# Sequence changes in a minibinder against a Corallococcus MGMT family protein

Target, an MGMT family protein from Corallococcus or one domain of it: MPPKKPAAAPLPFHESVMHQVRSIPRGEVRSYAQVALYAGRPGGARGVGRELKLLPGTRTQVPWWRVIRSDGTLAPPVAHEQARRLRLEGVTVSERGQVFRVALKDREDG

Starting minibinder, 67 residues: DDDLIDIDGLSEEQAKEMMKMIEEYYGDMIPGPSYKNMSKEEMKEMLKSFQKSSKKERKKFKKLLKQ

This is the structural model for those sequences.
Amino acid sequence: MPPKKPAAAPLPFHESVMHQVRSIPRGEVRSYAQVALYAGRPGGARGVGRELKLLPGTRTQVPWWRVIRSDGTLAPPVAHEQARRLRLEGVTVSERGQVFRVALKDREDG
Amino acid sequence: DDDLIDIDGLSEEQAKEMMKMIEEYYGDMIPGPSYKNMSKEEMKEMLKSFQKSSKKERKKFKKLLKQ
């Protein structure tokens, strides 16, 4: 379900991405594609990733760990840390064959 | 496991090079900050996290390190 009030067009994409990511509630996740869509750039999933790389450190208050791939998997370089944070927030993250995946029930596109 | 690297023993420059190669290999679909914005401790935490990944992924990365 799309957000009722996407960010107004005057924000640069970076700021729109940060707004959308900050808006993800604790215990929820969004895909890169969902963040890109809500930030006003359908098809901009890779651009969301690039904007998140500009964050000032892993302990930022911007909840980057709530952004996942559309298939629910976590990227290997960060999978354990991301899973740890998501699990603390009540998100079910399975591990099968060392692939981490957020449960369908915890994804809005389910 | 013979694929494991002593992360705590890495210099800051070694940690940066490893994180740079991971970031280049995996591209834009890694959430969170670039290694350029991480402290040495943050980089080492991420490298330890990556070492917990599958053996297949660690082997891919080890090949990149030899270049």

The site combined a basic patch, formed by target Arg46, Arg50 and Lys53, with a largely nonpolar surface that included target Tyr32, Trp64 and the Pro76–Pro77–Val78 loop. In the starting design, binder helices 1 and 2 rested against that loop. The long binder loop connecting them ran across the basic patch and along target Leu55 to Thr58.

All structures and effects on binding were computed rather than measured. Each mutant was built on the current lead, initially the starting design, and compared with it.

## M46R

If tested, M46R would be expected to come out ahead of the starting design, and it became the current lead. Met46, in binder helix 2, had packed against target Val78. Arginine kept that contact and added a salt bridge to target Glu81, suggesting that a long side chain with a charged tip suited this boundary between nonpolar and acidic surface.

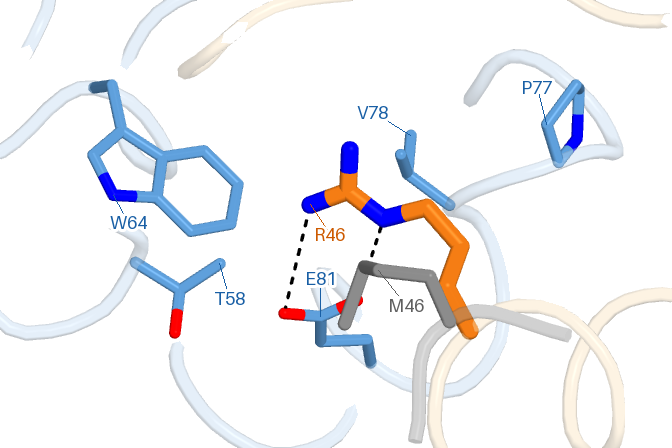
M46R near target Val78 and Glu81, with the old side chain in gray, the new one in orange and target residues in blue. Throughout, dashed lines are the polar contacts of just the one model drawn; only those that persist from model to model count as bonds in the text.

## P33G

With P33G, the complex was predicted to form far less readily, and the change was dropped. Pro33, in the long binder loop, had nestled against target Leu55, Gly57, Thr58 and Trp64, whereas the mutant could not be placed reliably. Glycine probably cost both the packing surface of the ring and its restraint on the backbone.

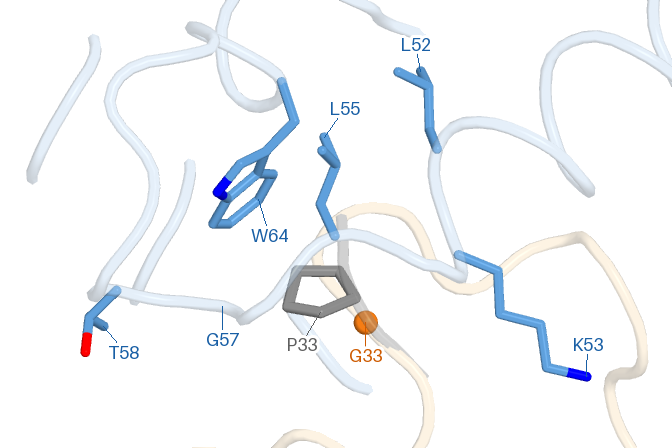
P33G beside target Leu55, Gly57, Thr58 and Trp64.

## S34N/M38Q/S53I

Following S34N/M38Q/S53I, modelled binding was far weaker, and the current lead stood. All three positions lay in binder loops. Ser34 had shared a backbone hydrogen bond with target Lys53, Met38 had leaned on target Thr58, and Ser53 had grazed target Pro76 and Gln98. The mutant's position was uncertain, and the loss could not be assigned to any one change.

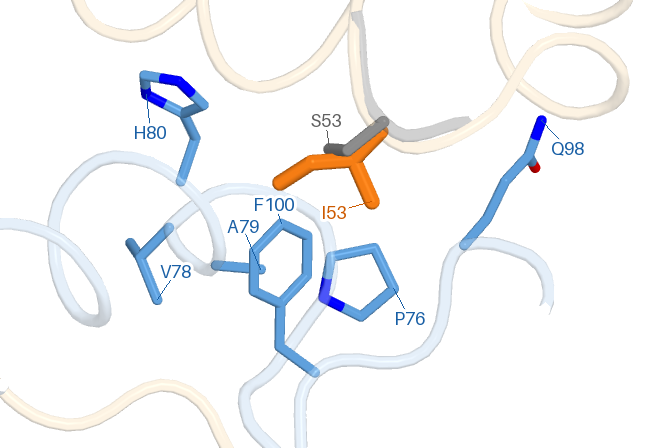
S53I near target Pro76, His80 and Gln98, with the mutant laid onto the earlier design's pose.

## R46K

For R46K, the predicted direction of binding was downward, so arginine stayed in helix 2. Lysine preserved the charge, but gave no dependable model in which to check the contacts with target Val78 and Glu81. Positive charge alone seemed insufficient, and arginine's longer reach or broader hydrogen-bonding group may have mattered.

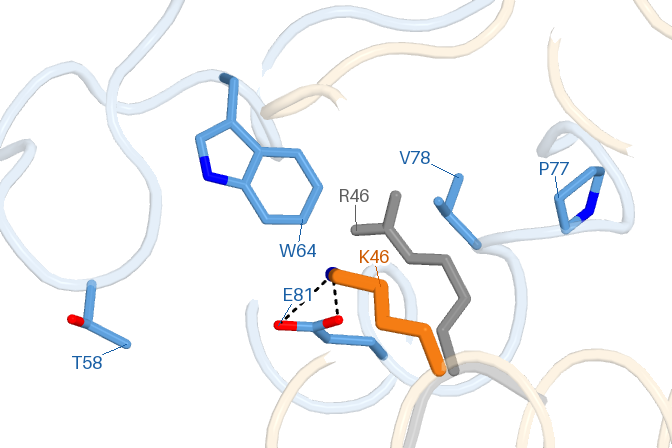
R46K near target Pro77, Val78 and Glu81.

## E23D/M38R/K55V

In a test, E23D/M38R/K55V would be expected to fall behind the current lead, and it was set aside. Binder Glu23 in helix 1 and Lys55 in helix 3 had only brushed target Lys53 and Gln98, respectively, while binder Met38 had rested on target Thr58. No trustworthy arrangement emerged for the mutant, leaving the cause open, although aspartate and valine generally favor helices less than the residues they replaced.

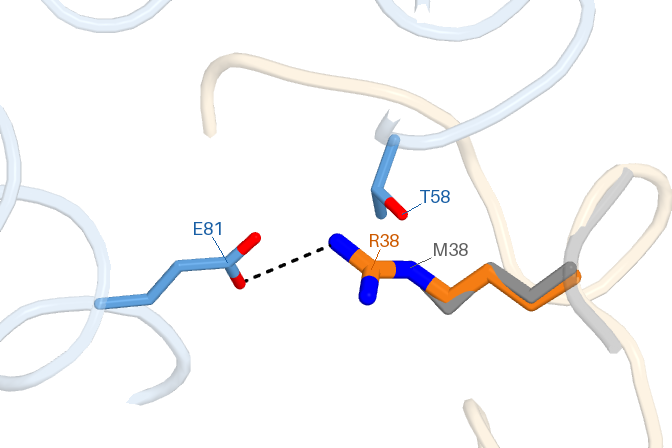
M38R near target Thr58 and Glu81.

## D28G/M38L

With D28G/M38L, the complex was computed to form more readily, and this mutant became the current lead. Binder Asp28 had lain against target Arg46 and formed a salt bridge with target Arg50, whereas glycine only skimmed target Tyr32, Gly49 and Lys53. Farther along the loop, Leu38 touched target Thr58 more lightly than methionine had.

Elsewhere, binder Ser49 gained hydrogen bonds to target His80 and the backbone of target Pro76, while binder Asn37 and Glu42 lost some of their bonds to the target backbone. A more flexible loop may have let helix 2 settle differently, but neither change was examined alone.

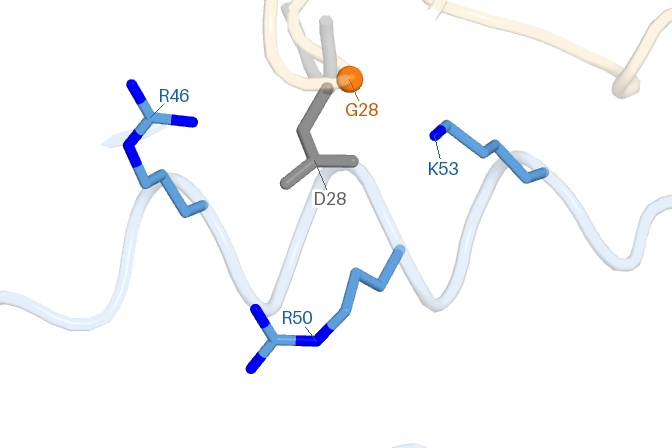
D28G beside target Arg46, Arg50 and Lys53.

## S54N

Following S54N, the binder was predicted to bind more weakly, and serine was retained. Ser54, in the binder loop before helix 3, had made only glancing contact with target Gln98. The asparagine mutant formed a backbone hydrogen bond to that residue, so the contacts did not explain the decline.

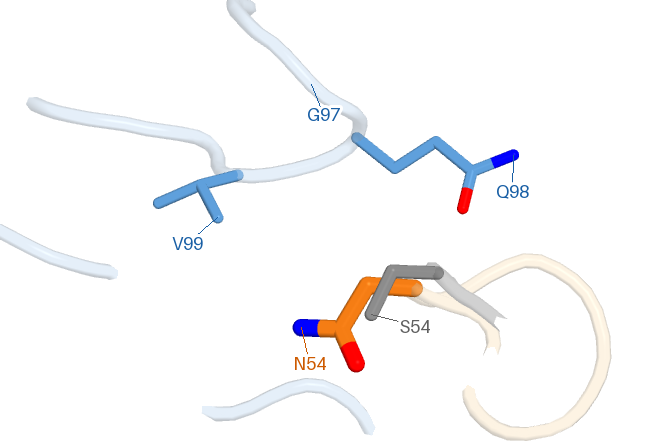
S54N beside target Gly97, Gln98 and Val99.

## E42L/F50W/S54Y

E42L/F50W/S54Y sent predicted binding sharply downward and was discarded. In binder helix 2, Leu42 could not make glutamate's hydrogen bond to target Thr58, and Trp50 lay on target Pro76 where phenylalanine had covered Pro77. Binder Tyr54 packed against target Pro76 and Gln98 and bonded to the latter's backbone.

New hydrogen bonds appeared elsewhere, but binder Ser49 lost its bonds to target Pro76 and His80, and binder Lys52 left His80. The larger rings may have displaced helix 2, though their effect could not be separated from that of E42L.

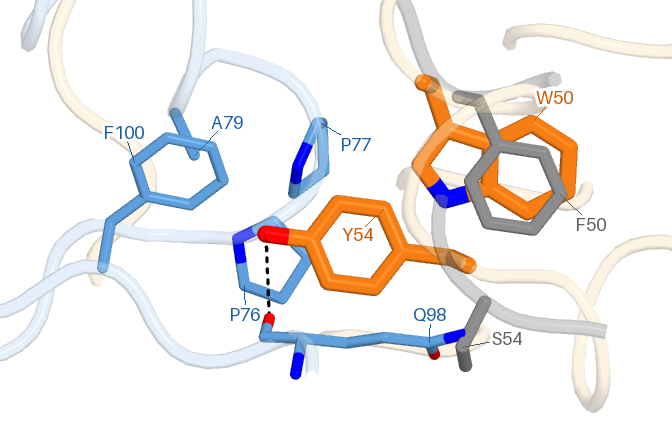
S54Y and F50W near target Pro76, Pro77 and Gln98, with the old binder laid onto the new pose.

## S54T

If tested, S54T would be expected to finish about level with the current lead, which was kept. Binder Thr54 lightly touched target Gly97, Gln98 and Val99, where serine had reached only Gln98. The extra methyl group appeared to be tolerated without finding useful packing.

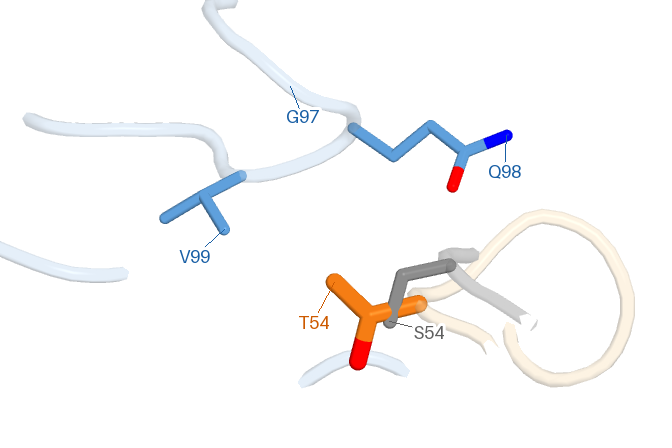
S54T beside target Gly97, Gln98 and Val99.

## G27D/M29E

Upon introduction of G27D/M29E, the complex was predicted to form more readily, and both loop changes were carried forward. Binder Gly27 had scarcely met target Arg46, whereas Asp27 made a backbone hydrogen bond to it and a salt bridge to target Arg50. Binder Glu29 exchanged methionine's packing on target Tyr32 and Arg46 for a backbone hydrogen bond to Tyr32 and a salt bridge to target Arg69.

Binder Glu23 also paired with target Lys53, while binder Ile30 and Pro31 drew away from target Val78. Matching acidic side chains to this basic surface plausibly outweighed the lost packing, although each change's share was unknown.

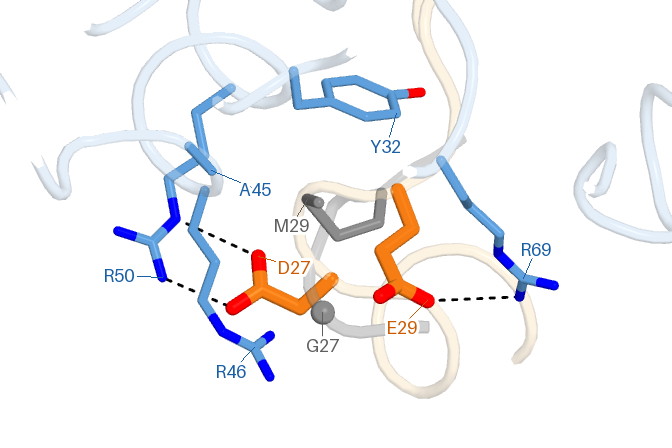
G27D and M29E among target Tyr32, Arg46, Arg50 and Arg69.

## K16R/S54T

Following K16R/S54T, modelled binding was about as strong as before, and neither change was adopted. Position 16 in binder helix 1 had no lasting contact with the target as lysine or arginine. Binder Thr54 again skimmed target Gly97 to Val99, consistent with its neutral effect alone.

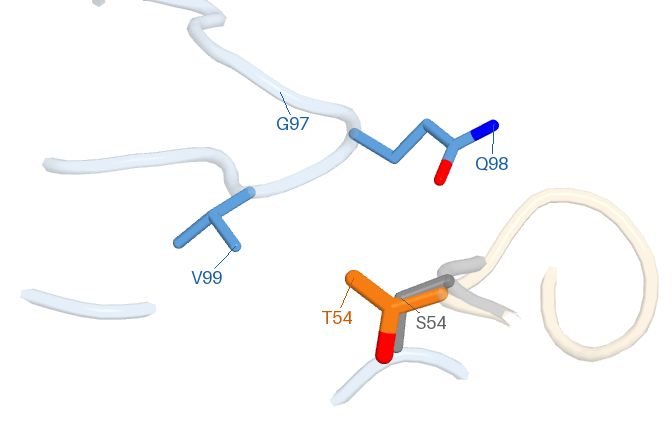
S54T next to target Gly97, Gln98 and Val99.

## D6N/I30M

D6N/I30M moved predicted binding in neither direction, leaving the current lead in place. Binder position 6 stayed off the interface. In the long loop, Met30 kept isoleucine's contact with target Pro77, added Ala75 and Val78, and made a backbone hydrogen bond to target Tyr32. Binder Pro31 also gained packing. However, the salt bridges from binder Glu23 and Glu29 disappeared, as did a bond from binder Ser49 to the target His80 backbone, so gains and losses may have cancelled.

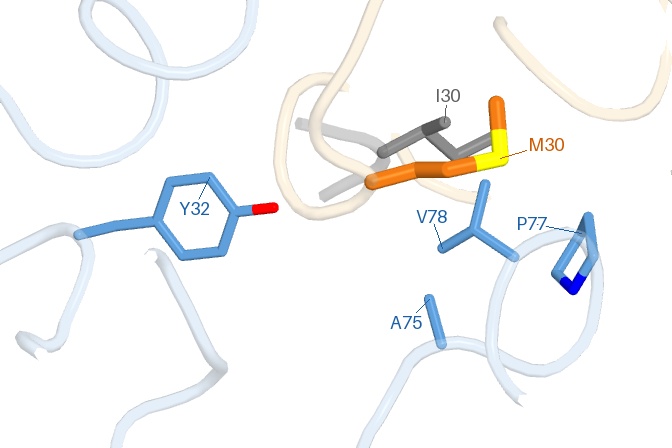
I30M among target Tyr32, Ala75, Pro77 and Val78.

## G9A/Y25F/S34G

Put to a test, G9A/Y25F/S34G would be expected to outperform the current lead, which it replaced. Binder Gly34 gave up serine's packing on target Lys53 but kept the backbone-to-backbone hydrogen bond, which required no side chain. Binder positions 9, in a loop, and 25, in helix 1, had no persistent target contact before or after. The contacts did not account for the gain, which may have arisen within the binder's own fold.

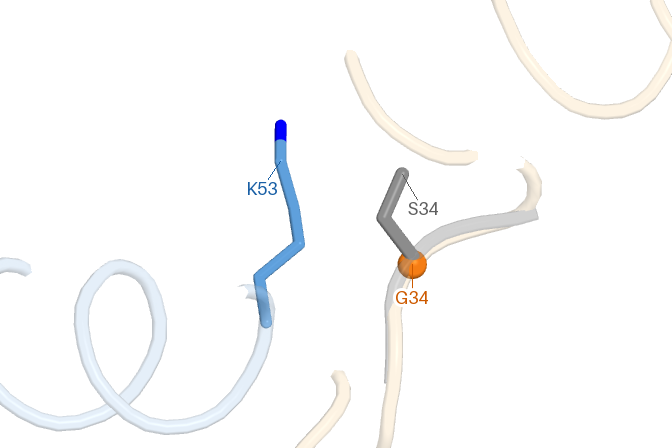
S34G beside target Lys53.

## L64F

With L64F, the complex was computed to form more readily, and the mutant became the current lead. Neither leucine nor phenylalanine at this position in binder helix 3 steadily engaged the target. The aromatic ring might have improved the binder's internal packing, but the interface offered no direct explanation.

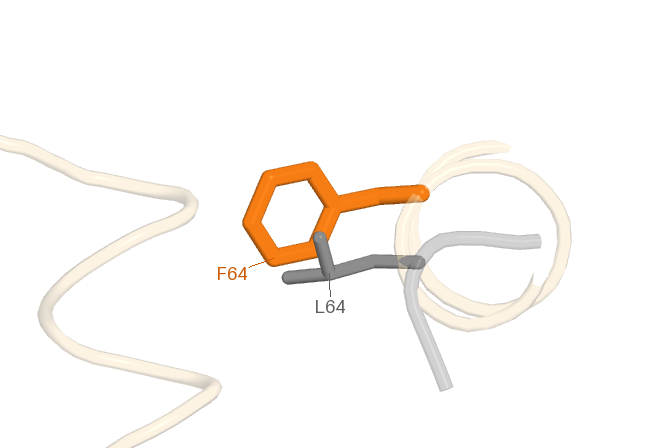
L64F, with no target residue close enough to be drawn.

## Y26K/L38A

Following Y26K/L38A, predicted binding was far weaker, and both changes were rejected. Tyr26 in binder helix 1 had covered target Pro76 and Pro77, and binder Leu38 had grazed target Thr58. Neither replacement held a contact, although binder Pro31 regained target Val78. Aromatic rings pack well against proline, making the loss of tyrosine the likelier cause, but no mutant isolated it.

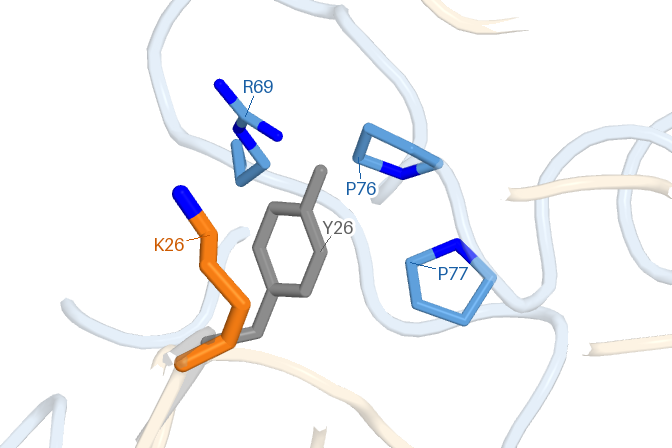
Y26K near target Arg69, Pro76 and Pro77.

## E57A

For E57A, the predicted direction of binding was steeply downward, and glutamate was kept. Glu57 in binder helix 3 had rested against target Pro76, a contact that alanine did not maintain. Binder Phe50 picked up Pro76 and binder Glu42 packed against target Thr58, evidently without compensating. The large effect suggested that Glu57 might also have helped to position helix 3.

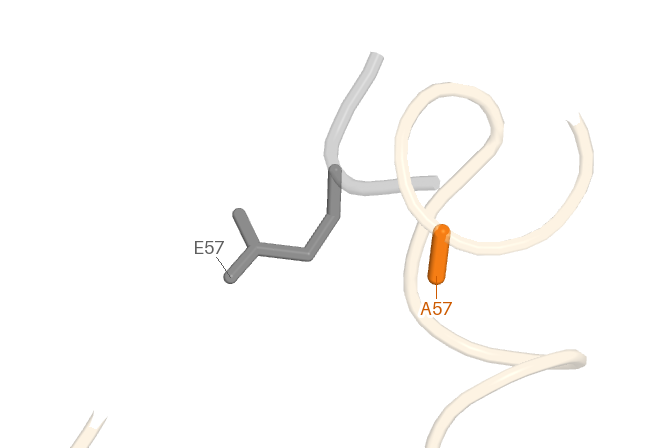
E57A, with the old binder laid onto the new pose and no target residue near enough to be drawn.

## G9A/Y25F/G27D/D28G/M29E/S34G/M38L/M46R/L64F together

The best design carried these nine changes and was predicted to bind far better than the starting design, with a confidently modelled interface.

Final sequence: DDDLIDIDALSEEQAKEMMKMIEEFYDGEIPGPGYKNLSKEEMKERLKSFQKSSKKERKKFKKFLKQ

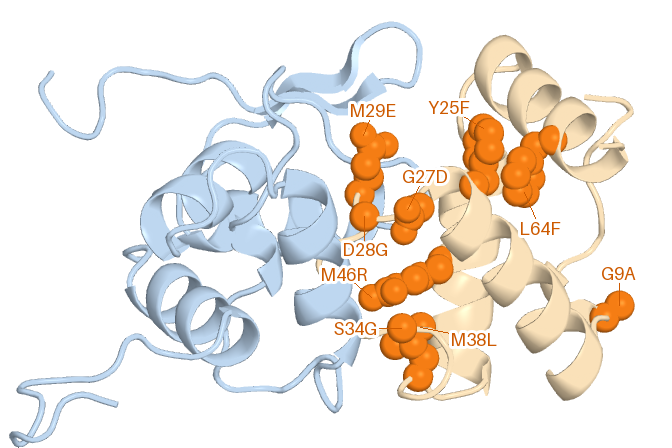
The whole final complex, with the target in pale blue, the binder in pale orange and side chains that differ from the start as orange spheres.

The predictions favored a binder that enclosed target Pro76 to Val78 with aliphatic and aromatic side chains, here Ile22, Tyr26, Ile30 and Phe50, supported by Ser53 and Glu57. At binder position 46, arginine was preferred to methionine or lysine. It ended up against target Pro77 and Val78, without its earlier salt bridge. The small, polar binder Ser49 bonded to target His80 and the Pro76 backbone, while binder Lys52 leaned on His80.

Across the basic surface, the models favored acidic residues, pairing binder Glu23, Asp27 and Glu29 with target Lys53, Arg50 and Arg69, respectively. Binder Pro31 and Pro33 supplied rigid rings against target Trp64, and binder Gly34, Asn37 and Glu42 provided hydrogen bonds along target Lys53 to Thr58.

The predictions argued most clearly against trimming binder Pro33 to glycine or Glu57 to alanine. They also disfavored combinations that removed the ring of binder Tyr26 or put bulkier residues at binder positions 50, 53 or 54. Added contacts around target Gln98 brought no predicted benefit, whereas a change away from the interface, L64F, did.